# Nanobody variants against a bacterial acylphosphatase

The target, a bacterial acylphosphatase: MTIQNHRLHAFVSGKVQGVFYRASTEEQAKRIGLNGWVRNLTDGRVELVAVGDEDKLKQLLDWCYKGPENASVKDIHAVWDNTSEIYDDFKQRETC

The starting nanobody binder, numbered sequentially: EVQLVESGGGLVQPGGSLRLSCAASGFTSSDYAMAWFRQAPGKEREFVAESITPRVLVYGASVVGRFTMSRDDSKNTVYLQMNSLRAEDTAVYYCAAGKRSAGGYSFAYWGQGTLVTVSS

Here is the predicted structure of the unmutated complex.
């Protein structure tokens, strides 16, 4: 039996580093009940993967375009997918 | 009264392009997430693309890199530019709208659809 979840893979641009965006994203994903990860990119963007229920992923994405108070989100480009990837937590990852 | 009207569908050869339009009336589209869905015969409706705002875009994995969605809120119109079309893209394409709100949203308004057929 293949387990399939919905997967959101998103790239967030703007004033999104040094404003607690990663930590706030982790907190929101955990509160919503999503697993995955978030990280900074050396080009200034934030990248995240979240896996879970479609409605919960929409909630996270809705939060992401607002971001924490000091962030200024310019653009989000994302891909919806189905996946057999399994995550058991949501964590910040190192800048890549 | 809220209406969404798709246009631009038709018959096209594999590798070809089409541009779909969706004209909205009866509401201000800038308050709404706008989306394209498609449904092939005998299959479930499939998400194609969504513009939550003009700058927040989401694509289905099967179309990313080939389709480009845009919106012009001054005309209450969204577009879907479909390039590198394949037989698997054959479907009725639907425009949908949902008002953005805290905690998420669902698409409450749907157009009647426009048929895209990709065949030689």
């Amino acid at each position: 039996m293949t387990i399939q979840n919905h997967r959101l893979h998103a790239f967030v641009s703007g004033k999104v580093q040094g404003v607690f965006y990663r930590a706030s994203t982790e907190e929101q994903a955990k509160r919503i009940g999503l697993n995955g990860w978030v990280r900074n990119l050396t080009d200034g963007r934030v990248e995240l993967v979240a896996v879970g229920d479609e409605d919960k992923l929409k909630q996270l994405l809705d939060w992401c375009y607002k971001g924490p108070e000091n962030a200024s989100v310019k653009d989000i480009h994302a891909v919806w997918d189905n996946t057999s990837e399994i995550y058991d937590d949501f964590k910040q990852r190192e800048t890549c | 009264e809220v209406q969404l009207v798709e246009s631009g569908g038709g018959l096209v050869q594999p590798g070809g392009s089409l541009r779909l339009s969706c004209a909205a009336s009866g509401f201000t589209s800038s308050d709404y997430a706008m989306a394209w869905f498609r449904q092939a015969p005998g299959k479930e409706r499939e998400f194609v693309a969504e513009s939550i705002t003009p700058r927040v875009l989401v694509y289905g994995a099967s179309v990313v890199g080939r389709f480009t969605m845009s919106r012009d809120d001054s005309k209450n119109t969204v577009y879907l530019q479909m390039n590198s079309l394949r037989a698997e893209d054959t479907a009725v394409y639907y425009c949908a709208a949902g008002k953005r709100s805290a905690g998420g949203y669902s698409f409450a308004y749907w157009g009647q659809g426009t048929l895209v057929t990709v065949s030689s």

All structures and binding outcomes here are computed predictions, not measurements.

## 1. p.Leu57Asn

Binder Leu57, in CDR2, makes backbone hydrogen bonds with target strand residues Ile76 and Ala78. What happens with polar asparagine here?

Result: The mutation is predicted to be neutral, and the starting sequence remains the working design. Asn57 keeps both bonds, and binder Tyr59 gains contact with target His77. Main-chain pairing probably does not need the leucine side chain.

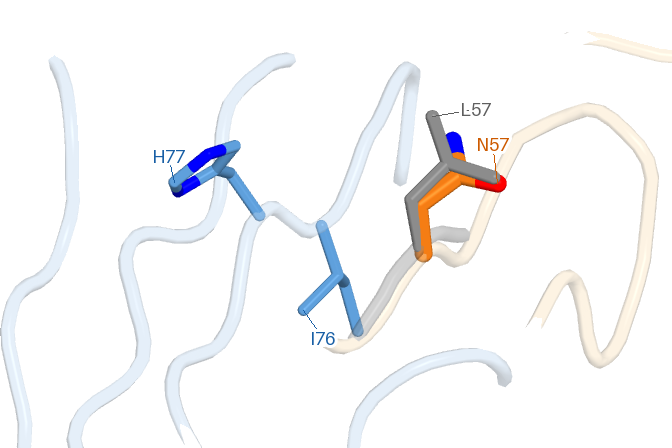
p.Leu57Asn beside target Ile76 and His77, with the old side chain gray, the new one orange and target residues blue. These views use one predicted model apiece and draw its polar contacts as dashes; a bond that most other predictions lack is treated as absent in the text.

## 2. p.Glu50Asp, p.Leu57Phe, p.Gly104Ser

Binder Glu50 (CDR2) grazes target Trp80, Leu57 pairs with the target strand, and Gly104 (CDR3) brushes target Gln59. How does changing all three turn out?

Result: Computed binding goes down. Phe57 keeps the pairing and binder Arg100 gains a salt bridge with target Asp62, but Asp50 and Ser104 make no stable contact. No single cause can be identified.

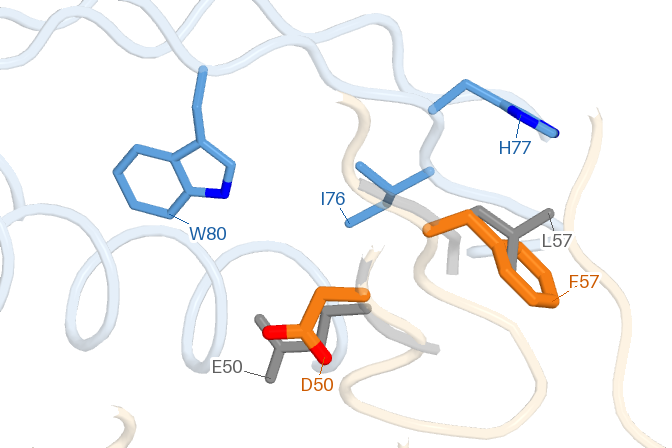
p.Leu57Phe and p.Glu50Asp with target Ile76, His77 and Trp80.

## 3. p.Val56Leu

Binder Val56, in CDR2, rests against target Tyr65 and Ile76. What does a longer hydrophobic side chain do?

Result: It is predicted to be strongly deleterious, leaving no reliable bound structure. Valine branches close to the backbone and favors strands, so its shape may matter here beyond its hydrophobicity.

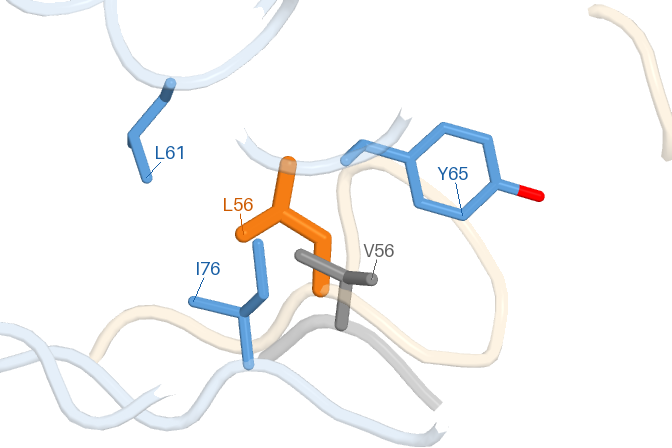
p.Val56Leu with target Leu61, Tyr65 and Ile76.

## 4. p.Gly104Arg

Binder Gly104 only skims target Gln59. How does a long, positively charged residue fare?

Result: Computed binding goes up, and this becomes the working design. Arg104 has no persistent target contact, so contacts do not explain the gain. Attraction to the acidic residues of the nearby target helix is one possibility.

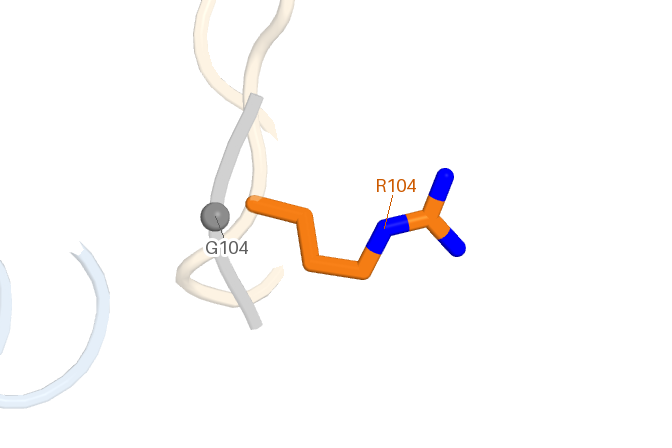
p.Gly104Arg, with no target residue close enough to draw.

## 5. p.Val58Thr, p.Tyr59Asp, p.Phe107Met

In the binder's CDR2, Val58 packs against target Ala78 and Trp80, while Tyr59 forms backbone bonds with both. Phe107, in CDR3, has no regular contact. What follows from two more polar residues and a methionine?

Result: Computed binding falls sharply, with no dependable placement on the target. Threonine puts a hydroxyl against a nonpolar patch and aspartate is a poor strand former; either may contribute.

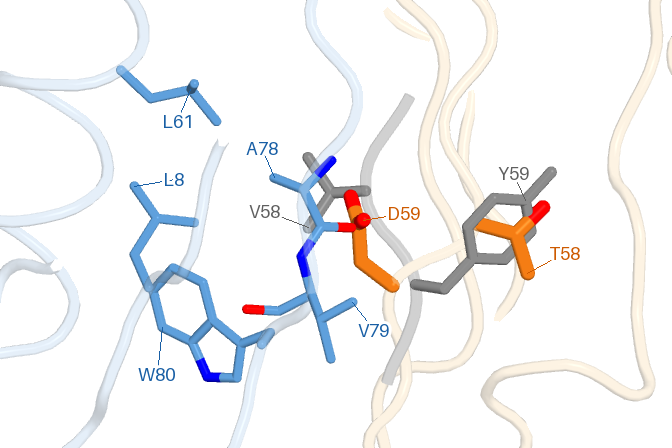
p.Tyr59Asp and p.Val58Thr laid onto the earlier pose, near target Leu61, Ala78, Val79 and Trp80.

## 6. p.Leu57Thr, p.Tyr59Arg, p.Tyr105Phe

Binder Leu57 and Tyr59 pair with the target strand, and Tyr105 (CDR3) lies against target Lys58. What if the first two become threonine and arginine, and the third loses its hydroxyl?

Result: The variant is computed to be unfavorable. The pairing and Lys58 contact persist, and Thr57 adds a hydrogen bond to target His77, so the contacts leave the decline unexplained.

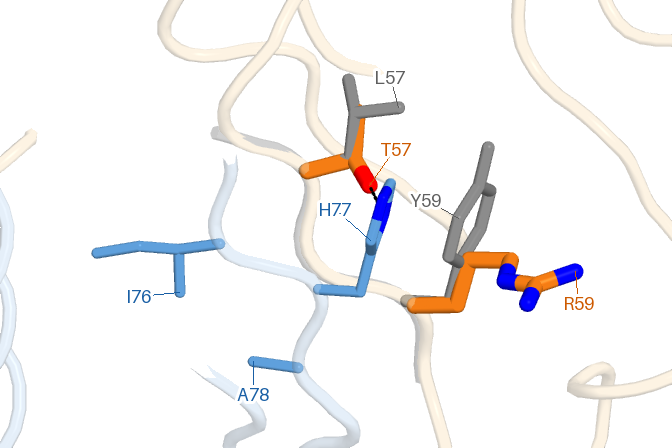
p.Leu57Thr and p.Tyr59Arg with target Ile76, His77 and Ala78.

## 7. p.Tyr105Trp

Binder Tyr105 leans on target Lys58. Does a larger aromatic ring change anything?

Result: Computed binding stays about level, and the mutation is not adopted. Trp105 touches target Glu54 and Trp80 instead of Lys58, perhaps trading one contact for others of similar value.

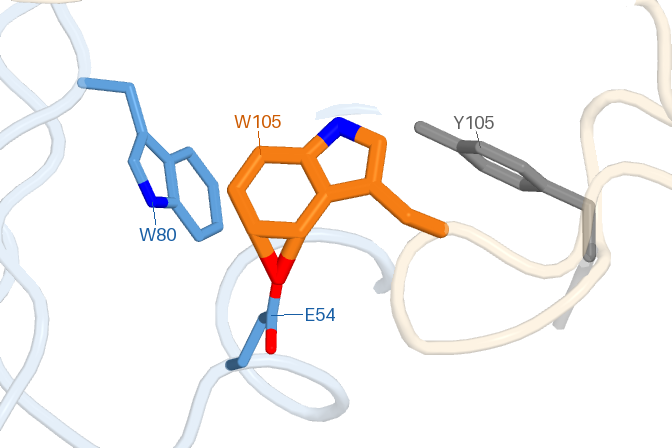
p.Tyr105Trp with target Glu54 and Trp80, the old binder laid onto the new pose.

## 8. p.Leu57Ile, p.Tyr59Val, p.Phe107Leu

Binder Leu57 and Tyr59 bond to the target backbone, while Phe107 has no lasting contact. How do three aliphatic replacements fare?

Result: Together they are predicted to be deleterious. The pairing survives, Ile57 adds packing on target His77, and Leu107 remains out of contact. Losing the aromatic rings might matter, but no lost contact explains the result.

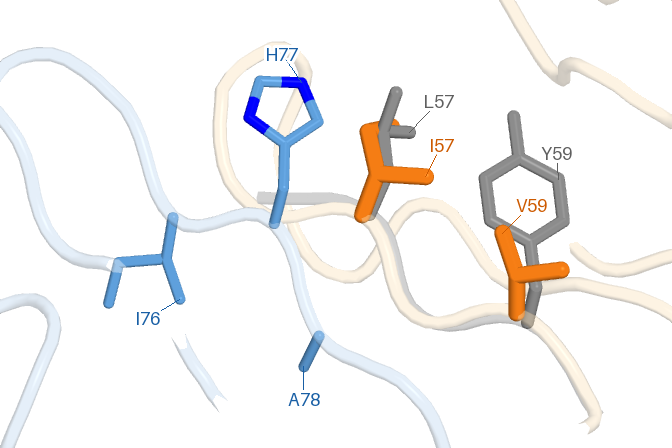
p.Leu57Ile and p.Tyr59Val with target Ile76, His77 and Ala78.

## 9. p.Thr53Ala, p.Val56Tyr, p.Gly103Arg

Binder Thr53 (CDR2) touches target Tyr65, and Val56 touches target Tyr65 and Ile76. Binder Gly103 (CDR3) grazes target Lys58, Gln59 and Asp62. What comes of shrinking the first and enlarging the others?

Result: Computed binding decreases. Ala53 and Tyr56 retain the old contacts, Tyr56 adds packing and a hydrogen bond to the backbone of target Val73, and binder Tyr59 meets target His77. Arg103 has no stable contact. A large residue can apparently fit at 56, but these additions bring no net benefit.

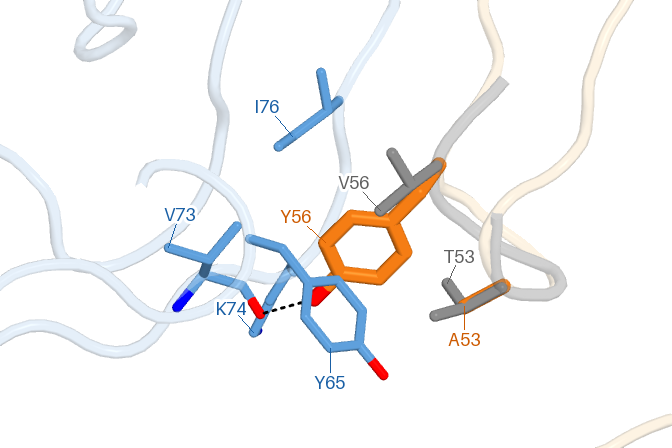
p.Val56Tyr and p.Thr53Ala with target Tyr65, Val73, Lys74 and Ile76.

## 10. p.Arg55Asn, p.Ser101Ala, p.Tyr105Trp

Binder Arg55 (CDR2) lies along target Lys74 and Asp75 and pairs with the backbone of target Ile76. Binder Ser101 (CDR3) has no regular contact, and Tyr105 meets target Lys58. What does this combination do?

Result: It is predicted to be beneficial and becomes the working design. Asn55 keeps the Asp75 and Ile76 contacts, Ala101 brushes target Asp62, and Trp105 spans target Glu54, Lys58 and Trp80. Removing a positive charge beside Lys74 may help. Trp105 alone was neutral, so the gain probably involves the other mutations.

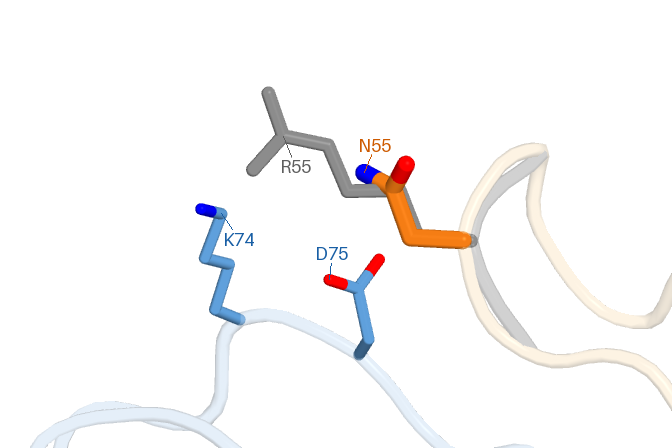
p.Arg55Asn with target Lys74 and Asp75.

## 11. p.Ile52Asn, p.Leu57Phe, p.Arg100Lys

Binder Ile52 (CDR2) packs against target Leu61, Leu57 pairs with the strand, and Arg100 (CDR3) has no consistent contact. What is the effect of replacing them together?

Result: Computed binding drops steeply. Asn52 loses Leu61 and only grazes target Asp62, while Phe57 keeps the pairing and Lys100 makes no contact. The lost hydrophobic packing is a plausible cause, though it is not tested alone.

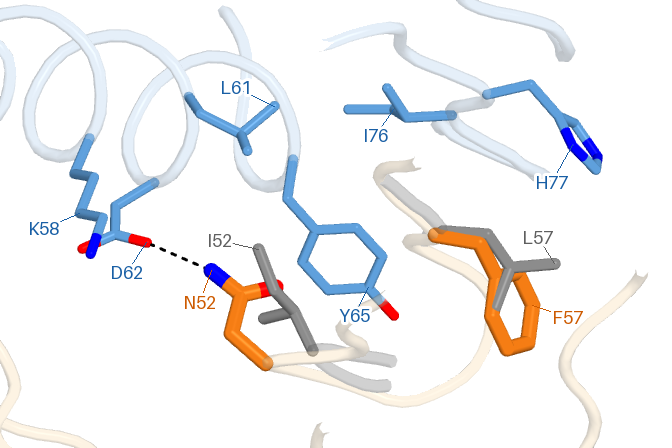
p.Leu57Phe and p.Ile52Asn near target Leu61, Asp62, Tyr65, Ile76 and His77.

## 12. p.Val58Pro, p.Tyr59His, p.Gly103Glu

Binder Val58 sits on target Ala78, Tyr59 pairs with target Ala78 and Trp80, and Gly103 skims target Asp55, Gln59 and Asp62. How do proline, histidine and glutamate suit these sites?

Result: The set is computed to be highly unfavorable, and no trustworthy complex emerges. Proline may distort the paired strand, and glutamate may be repelled by the target's aspartates.

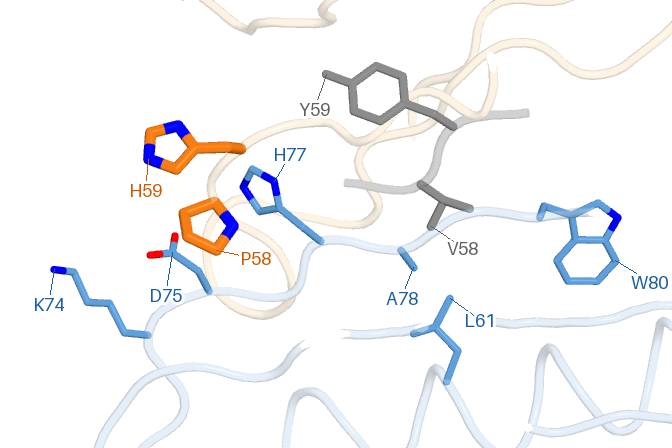
p.Tyr59His and p.Val58Pro laid onto the earlier pose, near target Leu61, His77, Ala78 and Trp80.

## 13. p.Val56Ile, p.Leu57Val, p.Arg104Ser

Binder Val56 contacts target Tyr65 and Ile76, and Leu57 pairs with the strand. In the working design, Arg104 now rests on target Asp55. What do two conservative swaps and a serine bring?

Result: Computed binding goes down greatly. Ile56 adds target Leu61 to its contacts and Val57 keeps the pairing, but Ser104 loses Asp55. Giving up the arginine probably contributes, and position 56 may also be sensitive to shape.

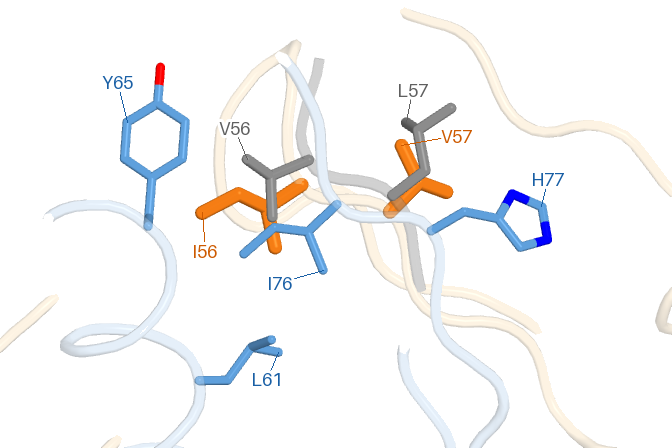
p.Val56Ile and p.Leu57Val with target Leu61, Tyr65, Ile76 and His77.

## 14. p.Val56Asp, p.Tyr59Thr, p.Ala102Val

Binder Val56 lies against target Tyr65 and Ile76, Tyr59 bonds to the target backbone, and Ala102 (CDR3) brushes target Asp62. What happens when all three change?

Result: The predicted effect is severely deleterious, and the binder's position becomes uncertain. Placing aspartate's charge against a hydrophobic patch is a likely problem, although the other mutations may share the blame.

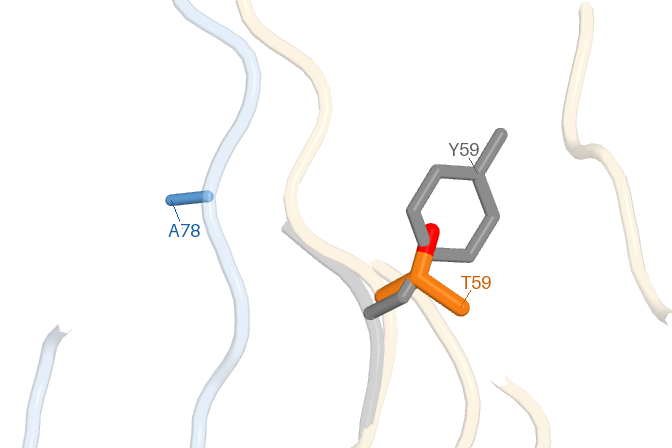
p.Tyr59Thr laid onto the earlier pose, beside target Ala78.

## 15. p.Asn55Arg, p.Val58Ile, p.Trp105Tyr

Binder Asn55 contacts target Asp75 and Ile76, Val58 touches target Ala78, and Trp105 spans target Glu54, Lys58 and Trp80. How do two reversions fare alongside an isoleucine?

Result: Computed binding declines. Arg55 returns to target Lys74, and Tyr105 keeps only Lys58. Ile58 adds target Leu61 and Trp80, and binder Leu57 reaches target His77. Undoing part of variant 10 could explain the loss, leaving isoleucine's own effect unclear.

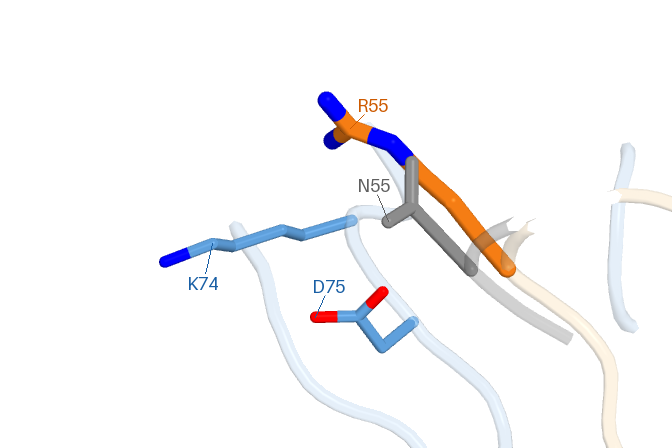
p.Asn55Arg with target Lys74 and Asp75.

## 16. p.Leu57Phe, p.Ala102Ile, p.Arg104His

Binder Leu57 pairs with the strand, Ala102 grazes target Asp62, and Arg104 lies on target Asp55. What do phenylalanine, isoleucine and histidine do here?

Result: They are predicted to be strongly deleterious. Phe57 and Ile102 preserve the old contacts, and binder Asn55 gains a hydrogen bond to the backbone of target Lys74. His104, shorter and mostly uncharged, loses Asp55, which again suggests that arginine matters.

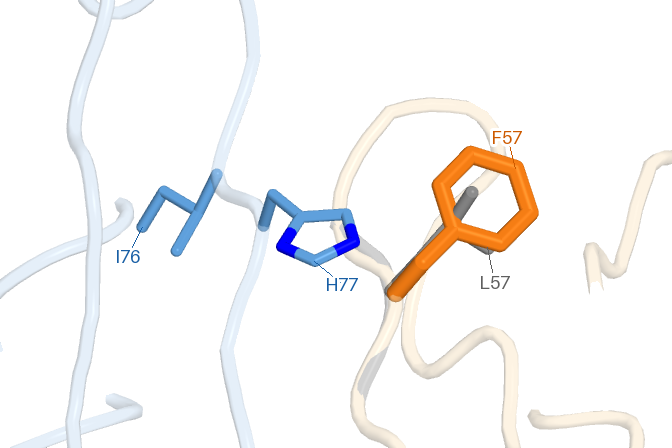
p.Leu57Phe with target Ile76 and His77.

## 17. p.Val58Asn

Binder Val58 packs against target Ala78. How does a polar residue of similar size compare?

Result: Computed binding plunges, with no convincing bound arrangement. Asparagine probably suits neither the nonpolar surface nor the strand geometry. This single mutation shows that position 58 is far less tolerant of it than neighboring 57.

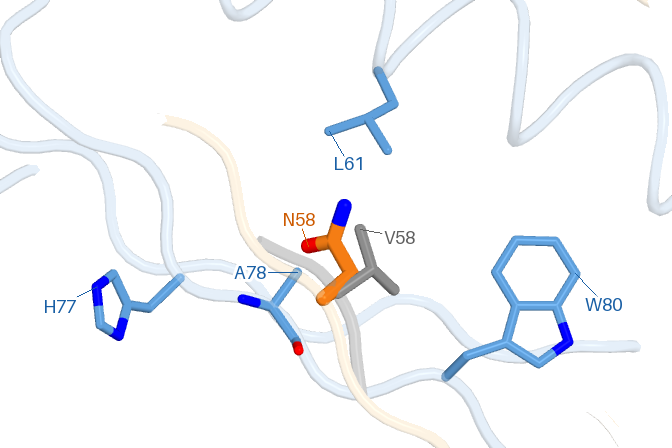
p.Val58Asn laid onto the earlier pose, near target Leu61, His77, Ala78 and Trp80.

## 18. p.Gly98Leu, p.Lys99Arg, p.Ser106Glu

Binder Gly98, Lys99 and Ser106, all in CDR3, have no sustained target contact. Does changing them matter?

Result: The variant is computed to be favorable and becomes the working design. None of the new residues holds a target contact, but the backbone of binder Gly103 gains a hydrogen bond to target Asp62. Together they may settle the loop into a more suitable shape.

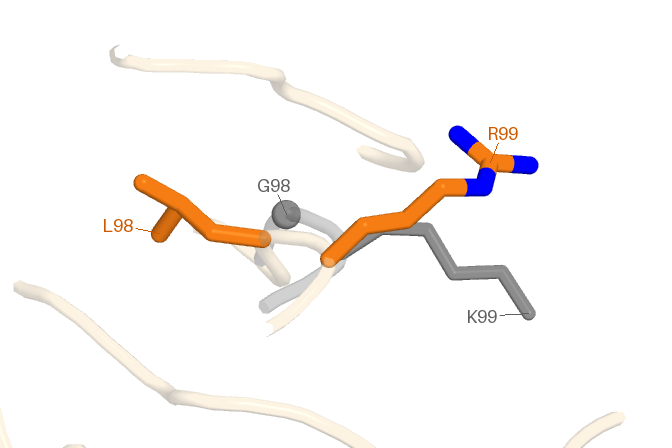
p.Gly98Leu and p.Lys99Arg, with no target residue close enough to draw.

## 19. p.Leu57Ile, p.Val58Leu, p.Trp105Tyr

Binder Leu57 pairs with the strand, Val58 packs against target Ala78 and Trp80, and Trp105 covers target Glu54, Lys58 and Trp80. What do three chemically similar replacements do?

Result: Computed binding falls heavily, and no reliable complex is predicted. Ile57 and Tyr105 have both appeared in well-defined complexes, so suspicion falls on the shape of Leu58, although it is not isolated.

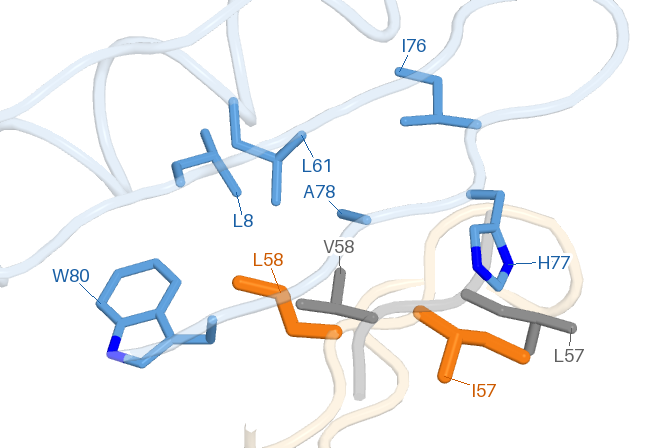
p.Val58Leu and p.Leu57Ile near target Leu61, Ile76, His77, Ala78 and Trp80.

## The resulting design

Variant 18 is the best overall: EVQLVESGGGLVQPGGSLRLSCAASGFTSSDYAMAWFRQAPGKEREFVAESITPNVLVYGASVVGRFTMSRDDSKNTVYLQMNSLRAEDTAVYYCAALRRAAGRWEFAYWGQGTLVTVSS

It carries p.Arg55Asn, p.Gly98Leu, p.Lys99Arg, p.Ser101Ala, p.Gly104Arg, p.Tyr105Trp and p.Ser106Glu. Its computed binding is far above that of the start, with a confidently modelled interface.

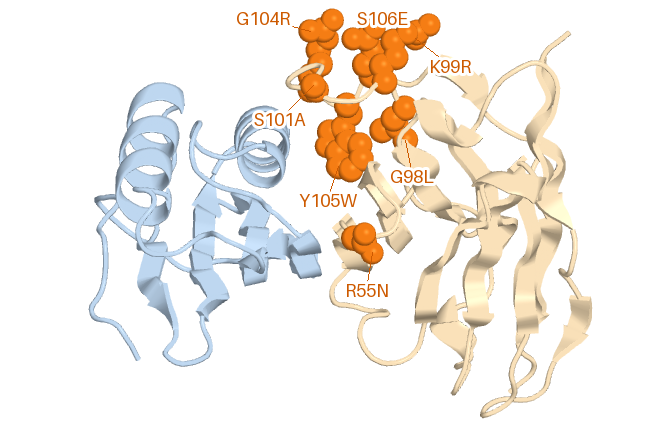
The final complex, with the target pale blue, the binder pale orange and side chains that differ from the start as orange spheres.

## What does this target want from a binder?

The predictions favor a CDR2 strand paired with target Ile76, Ala78 and Trp80 through the backbone of binder residues 55, 57 and 59, extended by framework Ala61. Hydrophobic side chains support it: binder Ile52 on target Leu61 and Tyr65, Val56 on target Tyr65 and Ile76, and Val58 on target Ala78 and Trp80. Framework Phe47 and Val64 meet target Trp80 and Val79, respectively. Binder position 57 accepts leucine or asparagine, while every variant replacing Tyr59 fares worse, always alongside other mutations.

On the target's helical face, the predictions favor binder Arg104 beside target Asp55, and Gly103 with its backbone bonded to target Asp62. Binder Glu50 forms a salt bridge with target Lys58. Binder Asn55, Ala101 and Trp105 are supported as a group, as are Leu98, Arg99 and Glu106.

The predictions argue against replacing either valine at 56 or 58, especially with leucine at 56 or asparagine at 58. With less certainty, they also disfavor a polar residue at 52 and the loss of Arg104. Extra contacts alone are a poor guide, since several variants gain them while computed binding goes down.